# Replacements in a minibinder against an NTF2 family protein

The target is a nuclear transport factor 2 family protein from Pseudorhodoplanes sp.; the chain used may be one domain of it.

Target sequence: MTREQMLDAMGAAYAARVSGDVDRILAIFAPDAKFALNAAPPQTSVAVATEGSTGMRAALTQLVNAFEFQKLDVIDSVVEGSKAAIRIRFTVKARATGKIGVTEALDLIEFRDGKIASYTQFLDTAIADRLMMPSSASA

Starting minibinder, the first baseline: SLALFLLLLSFANAEIDPAYMSELAKEIKENKMTDEEFEEFVEEFLKQFKKFLKEKGKEFDENERKYIYFYLKFRYQIFKAEQ

Predicted complex (target, then binder):
């Protein structure tokens, strides 16, 4: 893959995520792709590790239903060979609580045959957990 | 004029072809836009696309508007981050 093809695929994937379109997200991924969020111990409510289109569809559907992206900005990027590291800053609403948070993530992406073959996101799990916590005694 | 031609081709469908999206992102990069110029350009593009769809009896779905905006913004911001 050329650098431009990788940038195009990443742009399509992030845009599809922000629009909440699971089918469009899956179209960018290889059918046997690995997908992970915060998979390192200890596990949190947002931790995901799955492989293949069935597991990815389930995970992406759950994430889209749980977290609405309101803003996404690229802060930095490194692209070398078939791999990319993208630093993003995003504003997300937890649908269950209505809480809104701003945080950053680092995404490690590997490409194979024009598709994303591996996607690993590291983000602040403490912020994610707090967004899911009910905060009000009167609510 | 190339940007205009690509815009006319992208208006041939209710949905913008991914190939035309990629070419539009390259045009934005080549013009070395400021943040303000980028927002004005994309806002005007989306406004005209909505008008075109309405003239064809079609609605411009809000999720498709978000998709187009964030795709172009991503490509634009990658270019800025490389500086």
């Amino acid at each position: 893959m050329t650098r431009e093809q990788m940038l195009d695929a990443m742009g399509a994937a992030y845009a599809a995520r922000v629009s909440g379109d699971v089918d469009r997200i899956l179209a960018i991924f290889a059918p046997d792709a690995k997908f992970a969020l915060n998979a390192a111990p200890p596990q949190t409510s947002v931790a995901v590790a799955t492989e293949g289109s069935t597991g990815m569809r389930a995970a992406l559907t759950q994430l889209v239903n749980a977290f609405e992206f309101q803003k996404l900005d690229v802060i930095d990027s490194v692209v070398e060979g078939s791999k990319a590291a993208i630093r993003i800053r995003f504003t997300v609403k937890a649908r269950a609580t209505g809480k809104i948070g701003v945080t950053e993530a680092l995404d490690l992406i590997e490409f194979r045959d024009g598709k994303i073959a591996s996607y690993t996101q590291f983000l602040d799990t403490a912020i994610a957990d707090r967004l899911m916590m009910p905060s009000s005694a009167s609510a | 004029s190339l940007a205009l031609f690509l815009l006319l081709l992208s208006f041939a469908n209710a949905e913008i072809d991914p190939a035309y999206m990629s070419e539009l992102a390259k045009e934005i990069k080549e013009n070395k836009m400021t943040d303000e110029e980028f927002e004005e350009f994309v806002e005007e593009f989306l406004k005209q696309f909505k008008k075109f769809l309405k003239e064809k009896g079609k609605e411009f779905d809000e999720n498709e508007r978000k998709y187009i905006y964030f795709y172009l913004k991503f490509r634009y911001q990658i270019f800025k981050a490389e500086q």

The structures and binding effects described here are all computed from structural models; none has been measured.

## 1. Lys26Ala

The first variant replaces Lys26, on the binder's helix 2, with alanine. In the baseline this lysine sits at the edge of the interface and only grazes the target's Glu4.

The replacement is computed to be neutral, and the baseline stays as it is. Ala26 has no steady contact with the target. The likely reason is that the lysine's loose approach to an acidic residue contributes little, so little is lost with it.

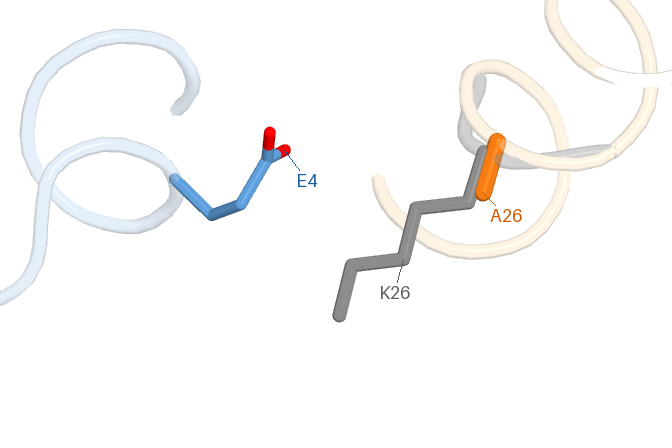
Lys26Ala beside the target's Glu4, with the old side chain in gray, the new one in orange and the target in blue. Dashes in these pictures mark polar contacts in a single prediction; the discussion ignores those that don't recur across predictions.

## 2. Lys73Ala

Lys73 lies on the binder's helix 4, where it forms a salt bridge with the target's Asp73. Alanine removes both the charge and the length of the side chain.

This variant is predicted to bind about as well as the baseline, which is kept. Ala73 makes no steady contact, while the binder's Tyr71 picks up the target's Ala12. The salt bridge seems to be worth little overall, perhaps because a charge pair exposed to water often gains little.

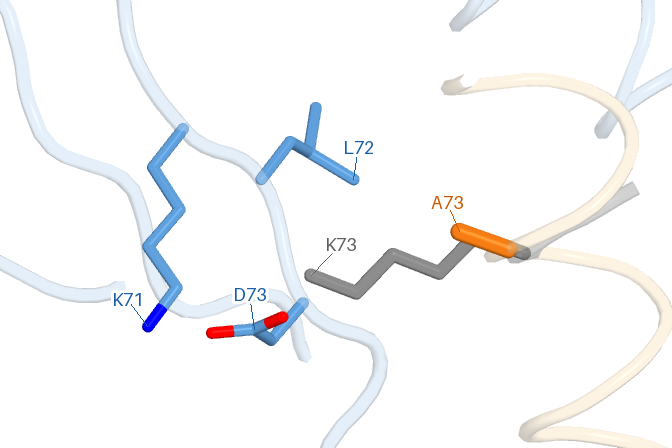
Lys73Ala with the target's Lys71, Leu72 and Asp73.

## 3. Glu82Arg

Glu82, further along helix 4, forms a salt bridge with the target's Arg3. Arginine reverses the charge at this position.

The variant is a poorer predicted binder, so the baseline does not change. Arg82 still rests against the target's Arg3, but two positive charges now face each other, and their repulsion is the probable cause. Elsewhere, Tyr71 gains Ala12 and the binder's Phe79 gains Glu4, while Gln77 loses its packing against Val74.

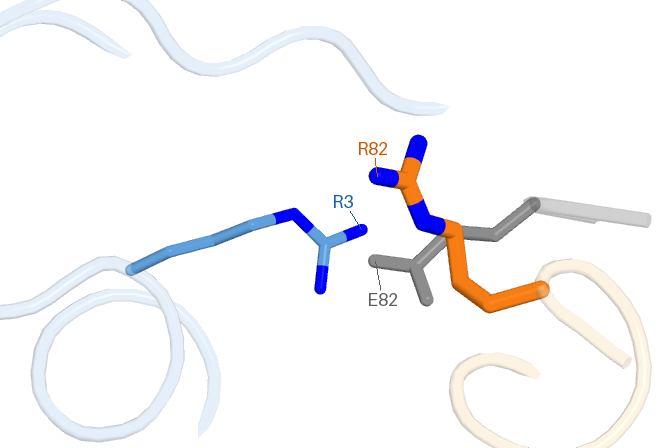
Glu82Arg with the target's Arg3.

## 4. Asn63Lys

Asn63, on helix 4, comes only loosely near the target's Ser19. Lysine is longer and brings a positive charge.

No real difference from the baseline is predicted, and Asn63 stays. Lys63 does lie more firmly against Ser19. That residue is small and uncharged, so it offers the lysine's charge no partner, which may be why the added contact brings no gain.

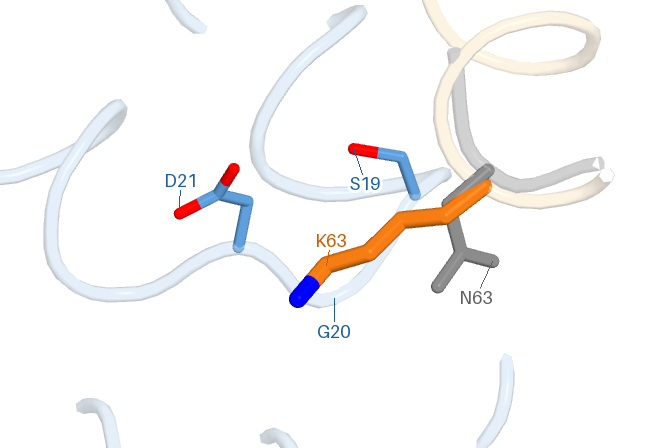
Asn63Lys with the target's Ser19, Gly20 and Asp21.

## 5. Tyr71His

Tyr71 sits on helix 4, facing one of the target's helices. It hydrogen-bonds to the target's Asp8 and lies against Asp8 and Gly11. Histidine is a smaller, more polar ring.

The replacement is computed to be neither favorable nor unfavorable, and the baseline keeps its tyrosine. His71 hydrogen-bonds to the backbone of Asp8 and rests on Gly11 and Ala12, while the binder's Phe74 gains Leu7. Histidine probably holds its own because it is still a flat aromatic ring that can cover this surface.

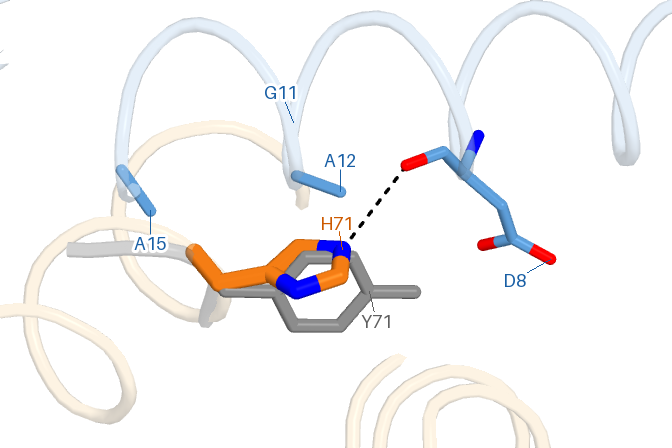
Tyr71His with the target's Asp8, Gly11, Ala12 and Ala15.

## 6. Glu82Lys

This variant returns to Glu82 and its salt bridge with the target's Arg3, now putting lysine in its place.

It is computed to be unfavorable, and Glu82 is retained. Lys82 has only a fleeting contact with Arg3, and the binder's Arg75 loses its packing against Leu7, although Tyr71 gains Ala12. As with arginine, a positive side chain beside a positive target residue is the likely problem.

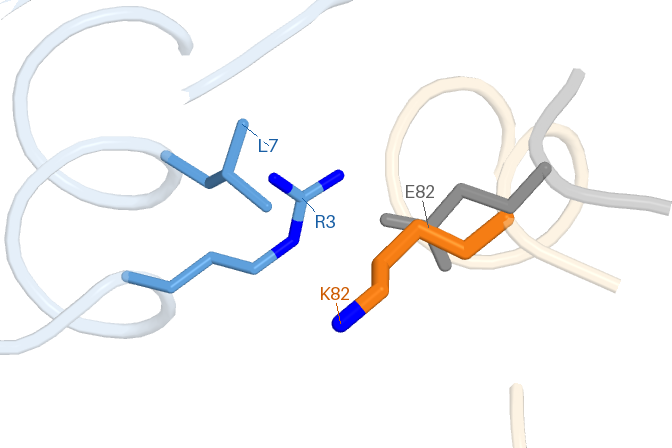
Glu82Lys with the target's Arg3 and Leu7.

## 7. Glu64Ala

Glu64 is near the start of the contacting stretch of helix 4 and forms a salt bridge with the target's Arg24. Alanine takes the acid away.

The result is a poorer predicted binder, and the baseline stands. Ala64 has no steady contact with the target, and Tyr71 no longer packs against Asp8. Losing the negative charge opposite Arg24 is the simplest explanation.

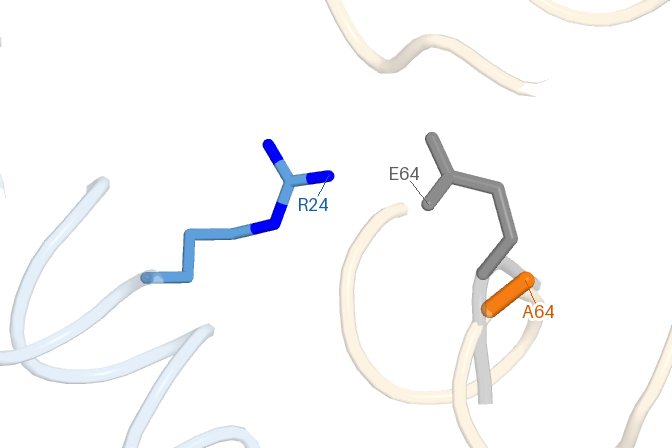
Glu64Ala with the target's Arg24.

## 8. Phe74Gly

Phe74, on helix 4, fills a largely nonpolar site made by the target's Met10, Gly11, Tyr14 and Val74. Glycine has no side chain to put there.

The replacement is computed to be strongly unfavorable, and the phenylalanine remains. Gly74 has only a marginal contact with Val74. Arg75 loses Leu7 and Gln77 loses Val74, while gains by Lys66 at Val18 and Tyr71 at Ala12 do not make up for this. The emptied nonpolar site is the probable cause.

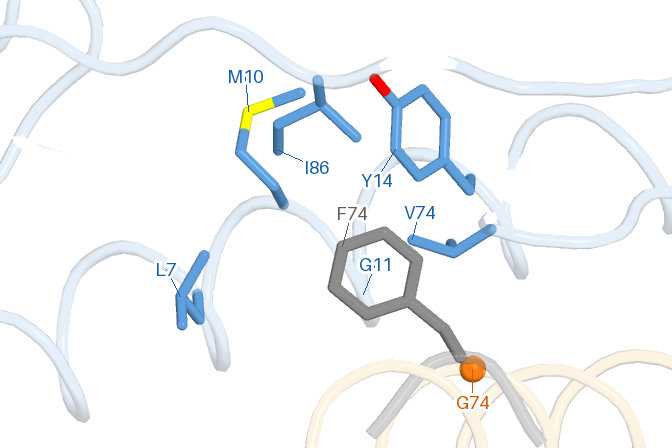
Phe74Gly with the target's Leu7, Met10, Gly11, Tyr14, Val74 and Ile86.

## 9. Tyr67Leu

Tyr67, on helix 4, covers the target's Ala15, Ala16 and Arg24. Leucine is nonpolar but has no ring.

This variant is predicted to bind less well than the baseline, which carries on unchanged. Leu67 keeps all three contacts and adds Ser19, and Phe74 gains Leu7, yet the neighboring salt bridge between Glu64 and the target's Arg24 disappears. The tyrosine's broad ring may suit this patch better than a branched chain does.

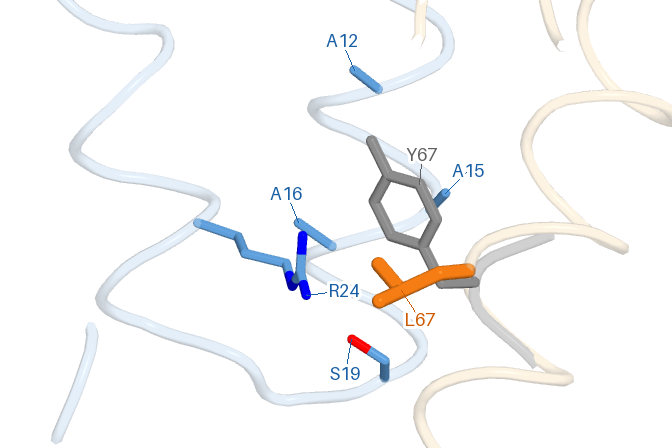
Tyr67Leu with the target's Ala12, Ala15, Ala16, Ser19 and Arg24.

## 10. Tyr71Met

Here Tyr71, with its hydrogen bond to the target's Asp8 and its packing on Asp8 and Gly11, gives way to methionine, a flexible nonpolar chain.

The variant is a far poorer predicted binder, and Tyr71 stays. Met71 shifts to Ala12 and Ala15, leaving Asp8 and Gly11. Phe70 loses Lys71, Arg75 loses Leu7 and Gln77 loses Val74, while the binder's Glu82 comes close to the target's Glu4, a like charge. The loss of the aromatic ring probably matters most.

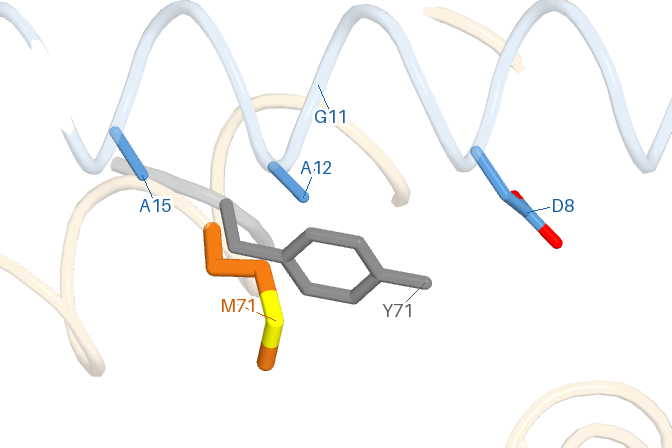
Tyr71Met with the target's Asp8, Gly11, Ala12 and Ala15.

## 11. Phe74Leu

The baseline's Phe74 touches the target's Met10, Gly11, Tyr14 and Val74. Leucine keeps the nonpolar character but is smaller and lacks the ring.

The replacement is computed to be unfavorable, though not as severely as glycine, and is not kept. Leu74 rests on Tyr14, Leu72 and Asp73, giving up Met10, Gly11 and Val74. Tyr71 gains Ala12 and Glu82 gains packing on Arg3, but Gln77 loses Val74. Leucine is probably too small to fill the site as phenylalanine does.

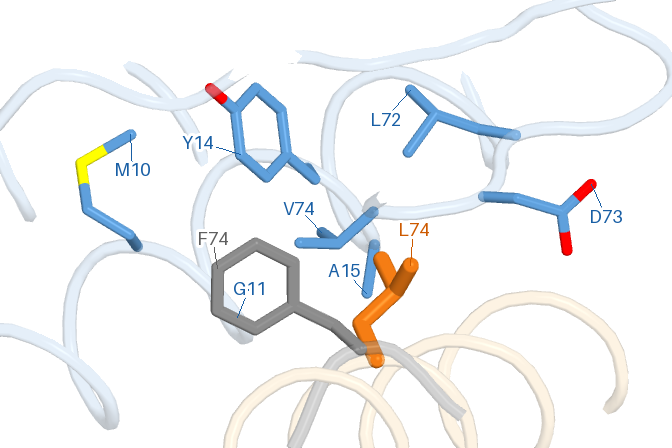
Phe74Leu with the target's Met10, Gly11, Tyr14, Ala15, Leu72, Asp73 and Val74.

## 12. Glu82Gln

Glutamine is close to glutamate in size and shape but uncharged, so this variant tests the salt bridge between Glu82 and the target's Arg3 more narrowly.

It is a poorer predicted binder, and the baseline keeps Glu82. Gln82 hydrogen-bonds to Arg3, so contact survives without the opposite charge, whose loss is the likely reason. Phe74 also shifts, trading Met10 and Gly11 for Ala15 and Val18, Phe70 loses Lys71, and Tyr71 gains Ala12.

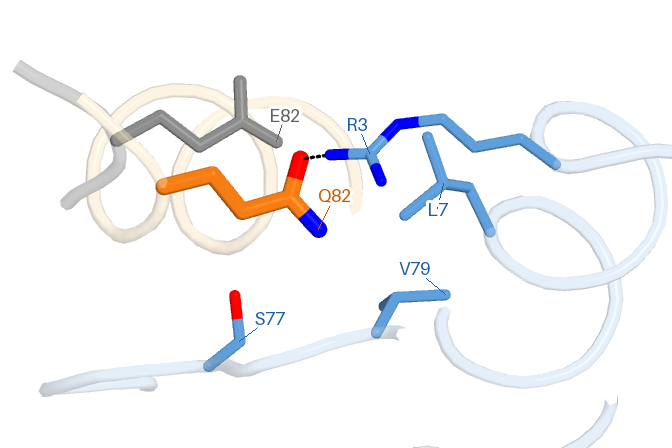
Glu82Gln with the target's Arg3, Leu7, Ser77 and Val79.

## 13. Phe74Glu

This variant places a negatively charged glutamate where Phe74 meets the target's Met10, Gly11, Tyr14 and Val74.

Binding is predicted to be much weaker than the baseline's, and Phe74 is kept. The model does not settle on a trustworthy arrangement of the complex, so no new contacts can be described. A charged side chain is a poor match for a largely nonpolar site, which may be the reason.

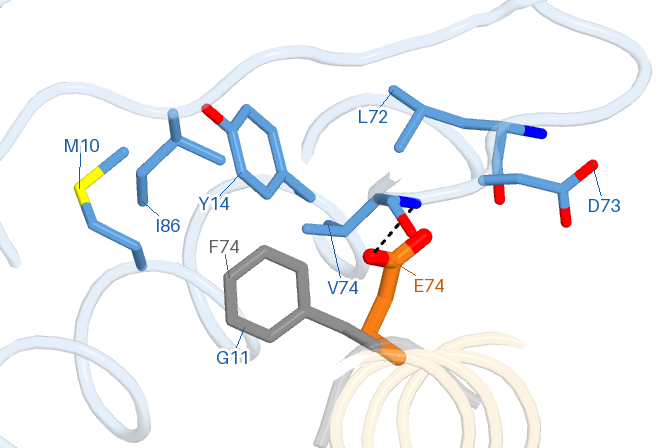
Phe74Glu with the target's Met10, Gly11, Tyr14, Leu72, Asp73, Val74 and Ile86.

## 14. Tyr71Phe

Phenylalanine keeps the ring of Tyr71 but drops its hydroxyl, and with it the hydrogen bond to the target's Asp8.

The variant is a better predicted binder and becomes the new baseline. Phe71 rests on Asp8, Gly11 and Ala12, and the binder's Ser22, on helix 2, now hydrogen-bonds to Asp8. The gain plausibly comes from keeping the aromatic surface without having to bury a hydroxyl.

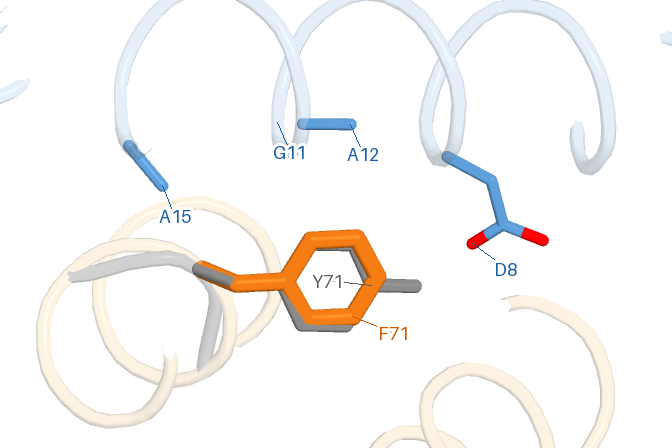
Tyr71Phe with the target's Asp8, Gly11, Ala12 and Ala15.

## 15. Tyr67Ile

In the new baseline, Tyr67 covers the target's Ala12, Ala15, Ala16 and Arg24. Isoleucine is nonpolar, branched and smaller.

The replacement is computed to be unfavorable, so the baseline with Phe71 continues. Ile67 touches Ala15, Ser19 and Arg24 but loses Ala12 and Ala16. As with leucine, the missing aromatic ring is the likeliest cause.

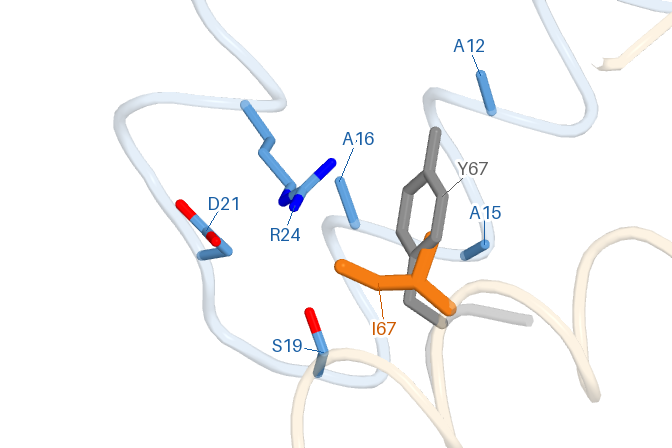
Tyr67Ile with the target's Ala12, Ala15, Ala16, Ser19, Asp21 and Arg24.

## 16. Ile78Trp

Ile78, on helix 4, nestles against the target's Leu7 and Val74. Tryptophan is much larger.

This variant is a poorer predicted binder, and Ile78 is retained. Trp78 keeps Leu7, loses Val74 and reaches Met10, Ser77, Val79 and Ile86. More contacts do not help here, perhaps because so large a side chain cannot be fitted in without cost.

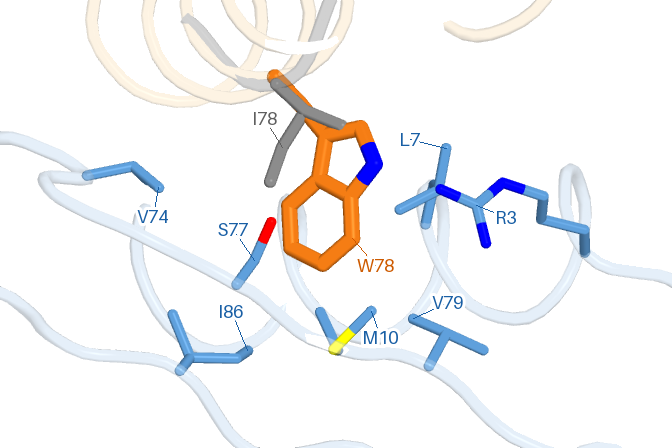
Ile78Trp with the target's Arg3, Leu7, Met10, Val74, Ser77, Val79 and Ile86.

## 17. Lys29Ala

Lys29, on helix 2, makes only a slight approach to the target's Glu4. Alanine shortens it to a stub.

The variant is computed to be favorable and becomes the baseline, now carrying Ala29 and Phe71. Ala29 itself has no steady contact with the target. Phe74 gains Ile86, while Glu82 comes near the like-charged Glu4. These contacts do not clearly explain the improvement.

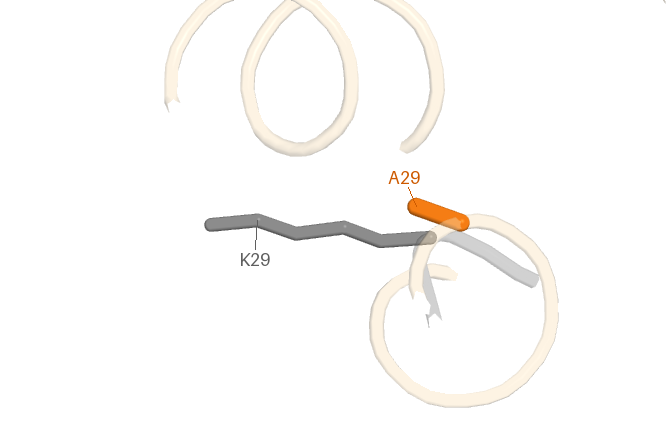
Lys29Ala, with the old binder laid onto the new pose and no target residue close enough to be drawn.

## 18. Ala29Arg

Arginine now replaces Ala29, which has no steady contact with the target, and brings back a long, positive side chain.

The variant is a poorer predicted binder, and Ala29 is kept. Arg29 forms a salt bridge with the target's Glu4, and Glu82 is no longer close to that residue, but Phe74 loses Ile86. The new charge pair may simply not repay the cost of holding a long, flexible chain in place.

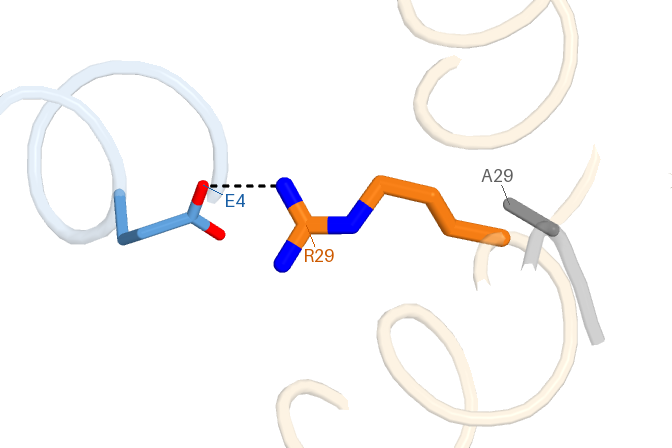
Ala29Arg, with the old binder laid onto the new pose and the target's Glu4 drawn.

## 19. Phe70Thr

Phe70, on helix 4, lies against the target's Ala15, Val18, Lys71 and Leu72. Threonine is much smaller and partly polar.

Predicted binding is essentially unchanged, and the baseline keeps Phe70. Thr70 still meets Ala15 and Val18 but gives up Lys71 and Leu72. Gln77 gains Val74, while Tyr67 loses Ala12. The contacts that remain may be the ones that count at this position.

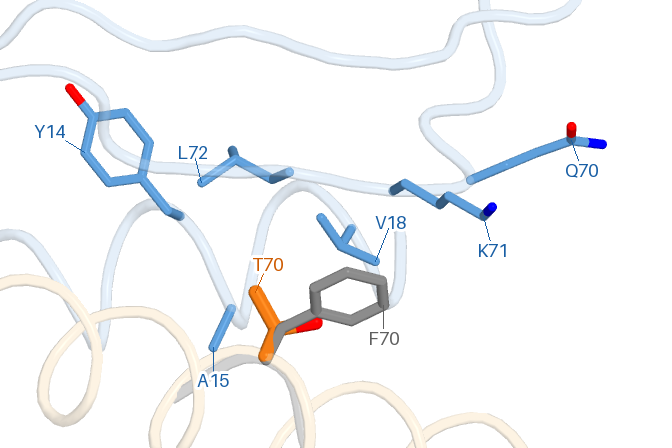
Phe70Thr with the target's Tyr14, Ala15, Val18, Gln70, Lys71 and Leu72.

## The final design

The best design is the baseline carrying Tyr71Phe and Lys29Ala, a better predicted binder than the starting one.

Final sequence: SLALFLLLLSFANAEIDPAYMSELAKEIAENKMTDEEFEEFVEEFLKQFKKFLKEKGKEFDENERKYIYFFLKFRYQIFKAEQ

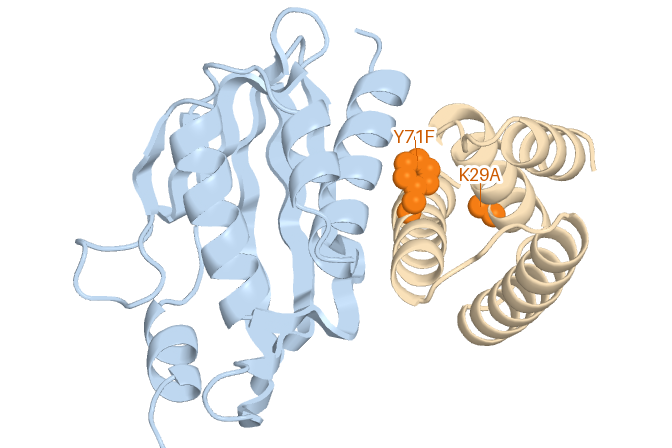
The whole final complex, with the target in pale blue, the binder in pale orange and the side chains that differ from the start as orange spheres.

## What this target wants from a binder

The predictions favor a binder helix that lays aromatic side chains on the target's nonpolar surface and places acids opposite its arginines.

Position 74 is the most demanding: phenylalanine suits it, leucine falls short, and glycine and glutamate do far worse. Position 71 also needs a ring. Phenylalanine is favored, tyrosine and histidine are level with each other, and flexible methionine is to be avoided. At position 67, tyrosine is preferred to leucine or isoleucine. Position 78 favors isoleucine over bulky tryptophan, though no other size is tried.

Glutamate belongs at position 82, facing the target's Arg3; neutral glutamine and positive lysine or arginine all do worse. Glutamate is also favored at position 64, facing Arg24, although only alanine is tested against it.

Not every contact carries weight. Positions 26, 63, 70 and 73 each tolerate the one replacement tried. At position 29, alanine is favored over both lysine and arginine, even though arginine gains a salt bridge. An added contact is therefore no promise of better predicted binding.